# Fitting a nanobody to a DUF1659 protein

The target is a DUF1659 domain-containing protein from Acidaminococcaceae. Its site combines a largely hydrophobic helix face, a neighboring strand and the loops that follow each. The binder is a 118-residue nanobody.

Target sequence: MAAVMNVLKRSLNVSIARGEDADGNPVSKTYTYSNVKPDAEPAKMLAAGKALGSLFDNEVTGFVVVERSSLTEE

Starting design: EVQLVESGGGLVQPGRSLTLSCAASGFTVSNTLMGWYRQAPGKQRELVAAILDSMLLFADSVKGRFTISRDNAKNSIYLQMNSLRPEDTALYYCAAVLTRGGSPIKYWGQGTQVTVSS

The two are predicted to dock like this:
């Protein structure tokens, strides 16, 4: 009896600088790119994230891969 | 030569649907970062939706109402706009990001007007 982890959803979050709040703290807005392939290599995801960042005039402040997975028995 | 030709804009009533098309030439859409932007009078151009490979992005203001798709055979992308609101009124531009001389270069179509009004 084996446990299996199955990727249900993978997204790439790209954060874009949006100035400062009233207290002078940096503010970012996060854009979520859905339907990232579960087997995508980190280097390819980073390259895609940088390409997607070029859609914006503001500085990219970060990339985060978010993954939701299930655990099941086979 | 890179060209992007938008079509499908028009005057529609609130709550109705409209599909925009963008026919590309001079490059292949299948492997290209492409998207839709819009610019309302007196406002800055803003990103509405984008597609790269299987990855999709939507502006918060249009999530759940707009979809974006690609047809590789017709070398085109589409923006399906549902549940249109007056605030969706804008000139809609197709864009493609291509690498030229090692740098990303954004190419624009001429734009197609969408007006949502009773």
């Amino acid at each position: 009896m084996a446990a299996v982890m199955n990727v249900l959803k993978r997204s790439l979050n790209v954060s874009i600088a949006r100035g400062e709040d009233a207290d002078g703290n940096p503010v970012s807005k996060t854009y979520t790119y859905s339907n990232v392939k579960p087997d995508a290599e980190p280097a390819k995801m980073l390259a895609a994230g940088k390409a997607l960042g070029s859609l914006f005039d503001n500085e990219v402040t970060g990339f985060v891969v978010v993954e939701r997975s299930s655990l099941t028995e086979e | 030569e890179v060209q992007l030709v938008e079509s499908g804009g028009g005057l529609v009533q609130p709550g109705r649907s409209l599909t925009l098309s963008c026919a590309a030439s001079g490059f292949t859409v299948s492997n290209t970062l492409m998207g839709w932007y819009r610019q309302a009078p007196g406002k800055q151009r803003e990103l509405v939706a984008a597609i790269l490979d299987s990855m999709l992005l939507f502006a918060d203001s249009v999530k759940g109402r707009f979809t974006i798709s690609r047809d590789n055979a017709k070398n085109s992308i589409y923006l399906q706009m549902n549940s249109l609101r007056p605030e969706d009124t804008a000139l809609y531009y197709c864009a493609a990001v291509l690498t030229r001389g090692g740098s990303p270069i954004k190419y624009w179509g001429q734009g197609t007007q969408v007006t949502v009004s009773s």

The structures and binding effects described here may be plausible, but all are computed rather than measured. Numbering is sequential along each chain and follows no antibody scheme.

In the starting model, the binder's Leu33 in CDR1 and Leu52 in CDR2 rest on the target helix, while its framework residues Tyr37 and Leu47 meet target Leu55. Binder residues 54 to 57, also in CDR2, run along the strand and adjoining loop, and CDR3 reaches the end of the helix. Every mutation is made in the binder and judged against the working design, meaning the best one so far.

## The CDR loops across the strand and helix

Q: Are S54Y and L57W tolerated together without loss of affinity?

A: No, predicted affinity drops. In the starting CDR2, Ser54 hydrogen bonds with target Asn35, and Leu57 lies against target Tyr31 and Tyr33. The new aromatic rings may be too bulky here, but this design cannot be placed reliably on the target, so neither mutation can be singled out.

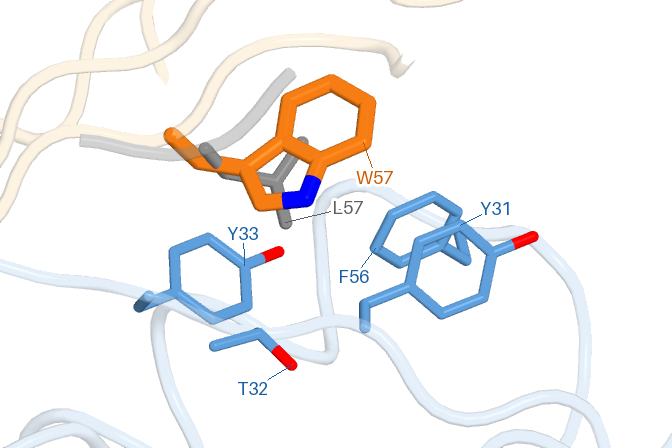
L57W is shown with the old side chain in gray, the new one in orange, and target Tyr31, Thr32, Tyr33 and Phe56 in blue. Dashes in these pictures mark polar contacts in a single prediction; the discussion ignores those that don't recur across predictions.

Q: Does I105V strengthen or weaken the complex?

A: It does neither, with predicted binding about the same. Neither isoleucine nor the smaller valine makes a lasting target contact from this CDR3 position, which probably explains the indifference. The working design keeps Ile105.

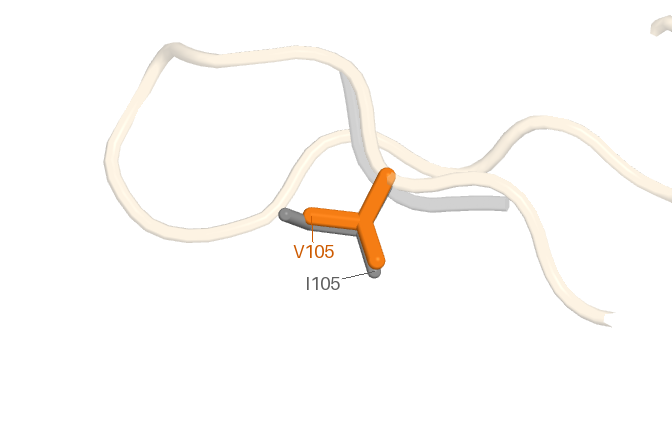
I105V is shown with no target residue near enough to draw.

Q: Should we expect a design with L52V and L56K to keep, gain or lose binding?

A: It is predicted to lose a great deal. In CDR2, Leu52 touches target Ala48 and Leu52, while binder Leu56 pairs its backbone with that of target Ser34. Valine may fall short of the helix, and lysine may unsettle the pairing, but there is no dependable model of the new complex to check either idea.

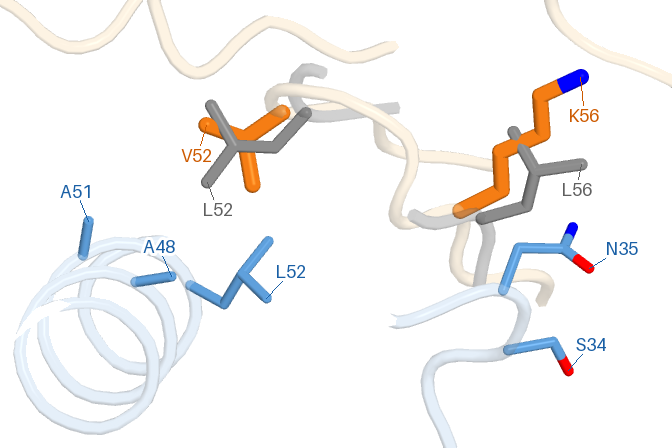
L56K and L52V appear with target Ser34, Asn35, Ala48, Ala51 and Leu52.

Q: Can the binder take L33M and M55K without losing affinity?

A: No, computed affinity falls. In CDR1, Met33 keeps leucine's contacts with target Ala51 and Leu52 but trades target Leu55 for Tyr33. In CDR2, Met55 rests on target Val36, whereas the charged Lys55 only grazes target Thr32.

The binder also shifts, gaining some CDR3 contact with the helix but losing CDR2 hydrogen bonds to the backbone of target Ser34 and Asn35. That looser hold may be the cost.

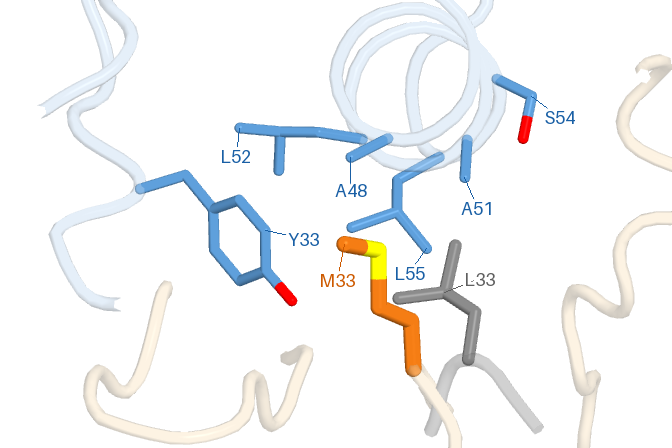
L33M is shown among target Tyr33, Ala51, Leu52 and Leu55.

Q: Do L57M and P104F make the complex stronger or weaker?

A: Stronger, by prediction, and both enter the working design. In CDR2, Met57 lies against target Tyr31 and Tyr33 as leucine does. In CDR3, Pro104 meets only target Ser54, while Phe104 also covers target Lys50 and Ala51. A flat ring burying more of the helix is a plausible reason, though the two mutations arrive together and share the credit.

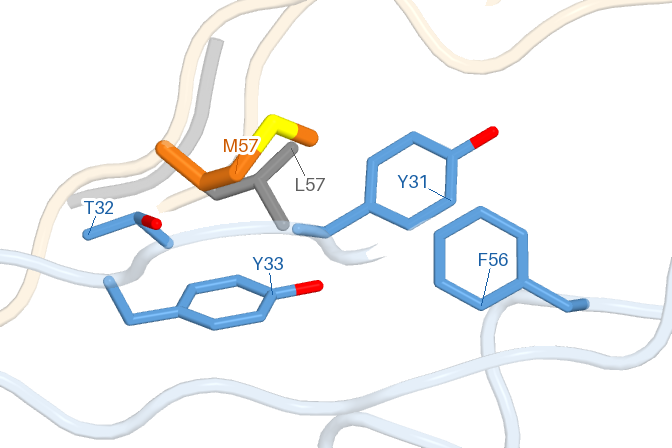
L57M sits beside target Tyr31, Thr32, Tyr33 and Phe56.

Q: Is a design with S54Q and M55T likely to keep, gain or lose binding?

A: It is expected to lose binding. Binder Gln54 only brushes target Asn35, giving up serine's hydrogen bond, and Thr55 meets target Tyr33 where methionine reaches target Val36 and Leu52. The binder's own Leu52 moves from helix to strand, and its Leu56 loses the backbone bond to target Ser34. Together the mutations seem to pull CDR2 out of position.

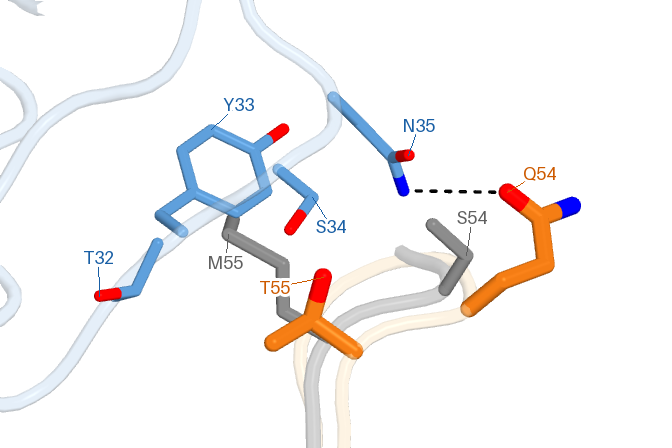
M55T and S54Q appear near target Thr32, Tyr33, Ser34 and Asn35, with the old binder overlaid on the new pose.

## The end of the helix and the edge of CDR1

Q: Is K106R tolerated without loss of affinity?

A: Yes, and predicted affinity even improves, so Arg106 joins the working design. In CDR3, Lys106 leans on target Leu55 and hydrogen bonds to its backbone. Arginine keeps the packing, bonds instead to the backbone of target Ser54 and Phe56, and adds a salt bridge with target Asp57. Its broad, positive guanidinium group probably suits this spot because it can engage backbone carbonyls and an acid at once.

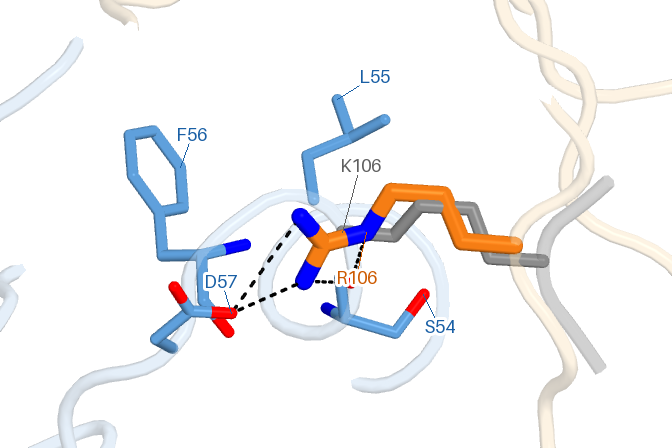
K106R is shown with target Ser54, Leu55, Phe56 and Asp57.

Q: Does N31G strengthen or weaken the complex?

A: It weakens the modelled complex. Neither residue at this CDR1 position keeps contact with the target, so direct contacts do not explain the result. Elsewhere, binder Arg106 loses its bond to the backbone of target Phe56, perhaps an indirect effect of glycine's flexibility.

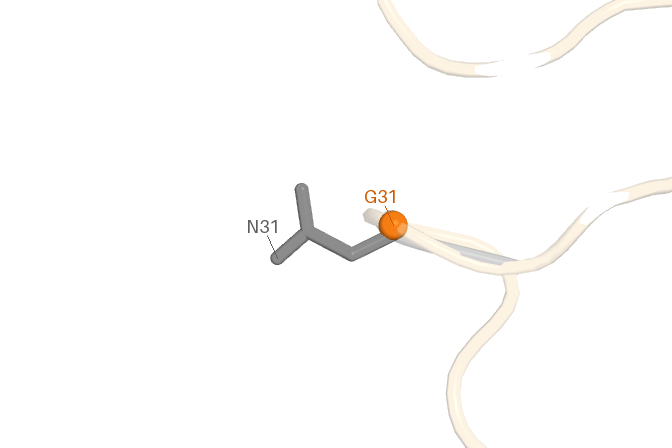
N31G is shown without target residues, as none lies close enough.

## CDR3 on the helix, CDR2 on the strand and loop

Q: Should a design with S54W and F104M keep, gain or lose binding?

A: It is predicted to lose heavily. Binder Trp54 leans on target Lys37 and bonds to target Asn35 through its own backbone, but serine's bond to the Asn35 backbone is gone. Met104 keeps target Ala51 and Ser54 while missing Lys50, and binder Tyr37 stops packing against target Leu55. The new tryptophan contact apparently cannot offset these losses.

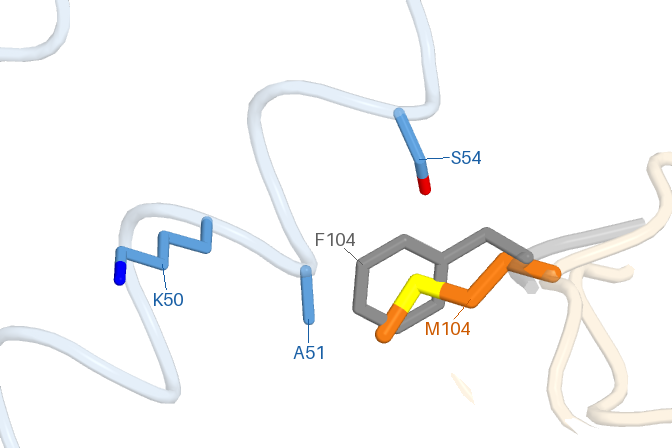
F104M faces target Lys50, Ala51 and Ser54.

Q: Is F104M tolerated when paired with S54L?

A: No, predicted affinity is lost, though less than with S54W. Binder Met104 again misses target Lys50, and Leu54, like tryptophan, bonds to target Asn35 only through its own backbone. The two designs differ only at binder position 54, so tryptophan is the costlier choice there, possibly because of its bulk.

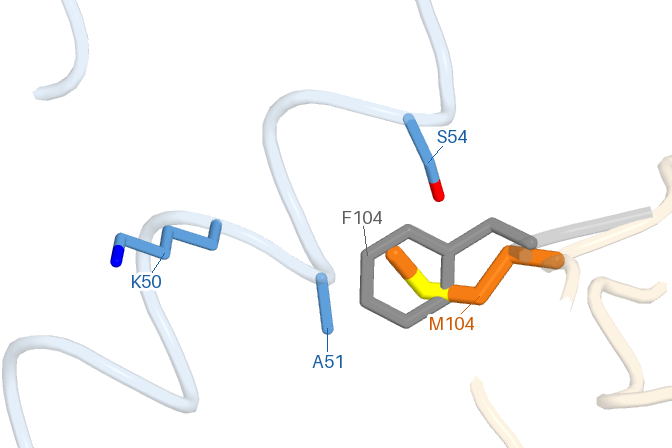
F104M is drawn with target Lys50, Ala51 and Ser54.

Q: Does F104I alone make the complex stronger or weaker?

A: It is computed to be weaker. Binder Phe104 spans target Lys50, Ala51 and Ser54, whereas the shorter, branched isoleucine scarcely reaches that serine. This single mutation suggests that the ring's coverage of the helix matters.

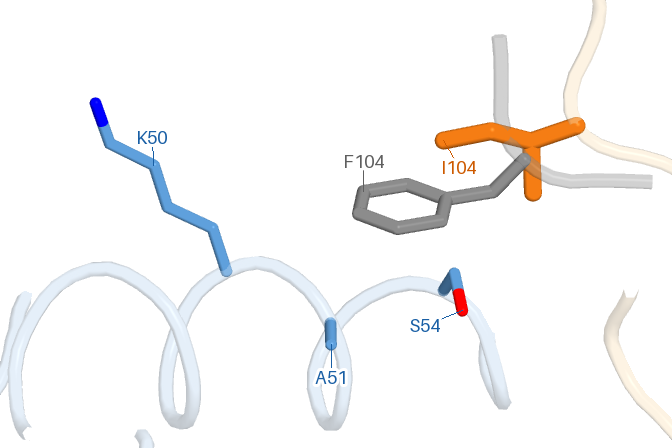
F104I lies opposite target Lys50, Ala51 and Ser54.

Q: Would M57V with V97L be expected to keep, gain or lose binding?

A: A large loss is predicted. In CDR2, Val57 keeps target Tyr31 and Tyr33 but exchanges target Thr32 for Leu52. In CDR3, Val97 only skims target Ser54 and Leu55, while Leu97 presses on target Ala51 and Ser54.

Meanwhile, binder Leu52 parts from target Leu52, Phe104 from target Lys50, and Arg106 from the backbone of target Phe56. The new packing seems to displace more useful contacts.

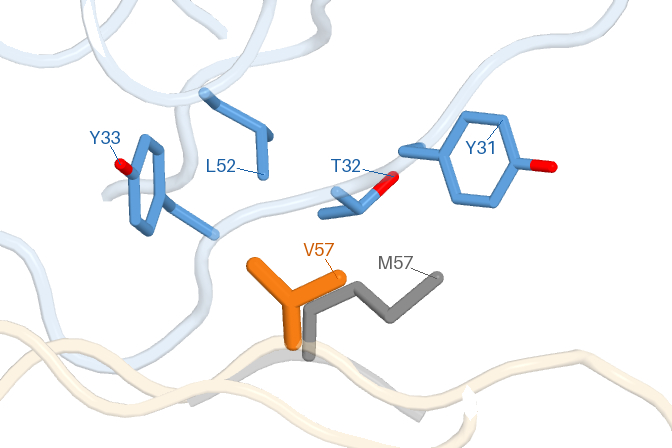
M57V appears with target Tyr31, Thr32, Tyr33 and Leu52.

Q: Can the binder take F104W without losing affinity?

A: No, modelled affinity declines. Tryptophan covers target Lys50, Ala51 and Ser54 just as phenylalanine does, but binder Tyr37 loses its packing against target Leu55. The larger ring reaches no new partner and may nudge the framework away.

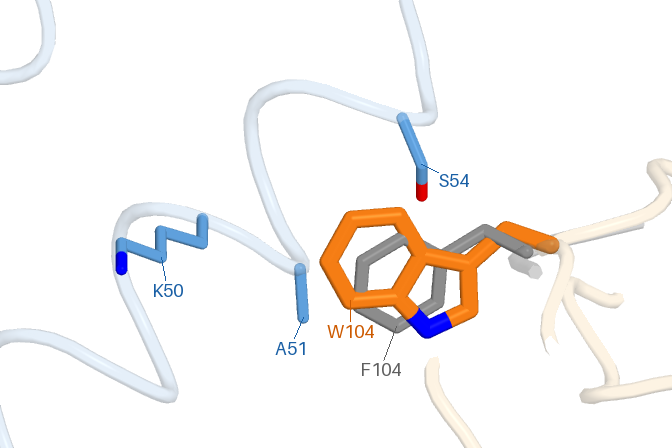
F104W is shown against target Lys50, Ala51 and Ser54.

## Where the helix meets the strand

Q: Do L52V and M57L strengthen or weaken the complex?

A: They greatly weaken the predicted complex. Binder Val52 hardly reaches target Leu52, which leucine packs against. Binder Leu57 keeps target Tyr31 and Tyr33 but drops Thr32, and Arg106 loses its bond to target Phe56. Both designs carrying L52V fare very badly, hinting that reach matters there, although that mutation is not tested alone.

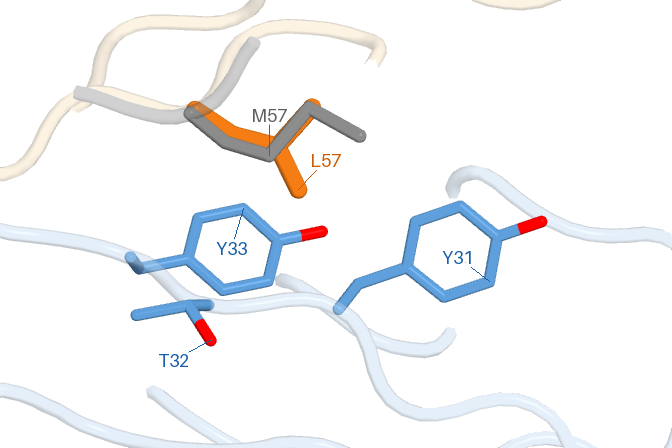
M57L sits alongside target Tyr31, Thr32 and Tyr33.

Q: Is a design with L33W and S54N likely to keep, gain or lose binding?

A: It is expected to lose binding by a wide margin. Binder Trp33 retains leucine's helix contacts and adds target Tyr33, but Asn54 loses serine's bond to target Asn35 and finds no stable partner. Other contacts rearrange, with binder Leu47 and Leu52 leaving the helix and Met57 trading target Tyr33 for Leu52. The big ring may act as a wedge, though the lost hydrogen bond could matter too.

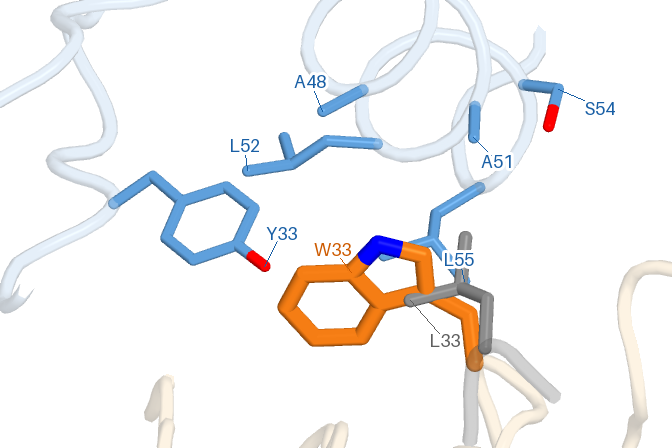
L33W is shown among target Tyr33, Ala51, Leu52 and Leu55.

Q: Is A50R tolerated without loss of affinity?

A: No, predicted affinity falls sharply. In CDR2, Ala50 lightly contacts target Tyr33 and Leu55, and the arginine design settles into no reliable pose. A long, charged side chain probably fits poorly in this hydrophobic space.

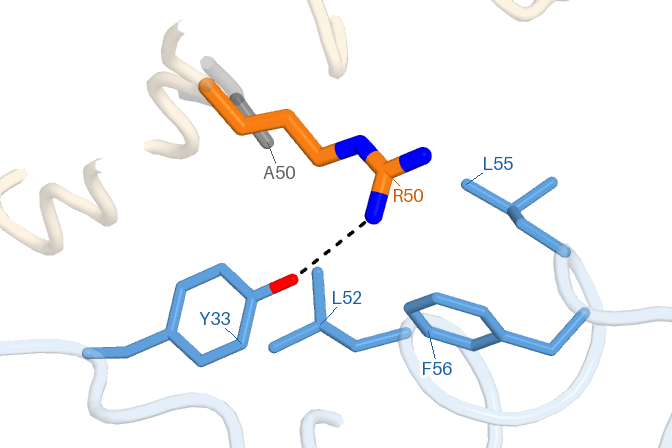
A50R appears with target Tyr33, Leu52, Leu55 and Phe56.

## The whole interface

The best design carries L57M, P104F and K106R. It is predicted to bind far better than the start, with moderate confidence in the modelled interface.

Final design: EVQLVESGGGLVQPGRSLTLSCAASGFTVSNTLMGWYRQAPGKQRELVAAILDSMLMFADSVKGRFTISRDNAKNSIYLQMNSLRPEDTALYYCAAVLTRGGSFIRYWGQGTQVTVSS

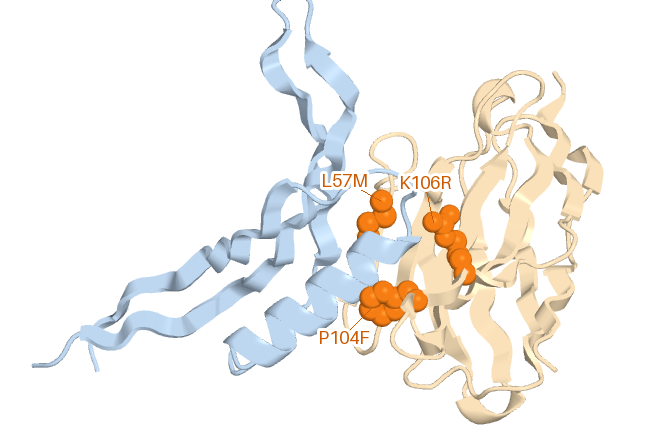
The final complex shows the target in pale blue, the binder in pale orange and the side chains that differ from the start as orange spheres.

On the target helix, the predictions favor a hydrophobic surface built from binder Leu33, Tyr37, Leu47 and Leu52. They prefer phenylalanine at binder position 104, where isoleucine covers less and tryptophan adds bulk without new partners. At position 106 they favor arginine, which reaches both the target backbone and target Asp57.

Along the strand and loop, the favored binder has methionines at 55 and 57, against target Val36 and target Tyr31 to Tyr33 respectively. It also keeps the backbone pairing of Leu56 with target Ser34, and a small, polar Ser54 bonded to target Asn35. These CDR2 preferences are less certain because they rest on paired mutations.

The predictions argue against arginine at binder position 50 and glycine at 31, and more tentatively against shortening Leu52 or enlarging Leu33, Ser54 or Val97. Overall, they favor added contact only where it leaves the existing helix packing and backbone hydrogen bonds to the strand largely intact.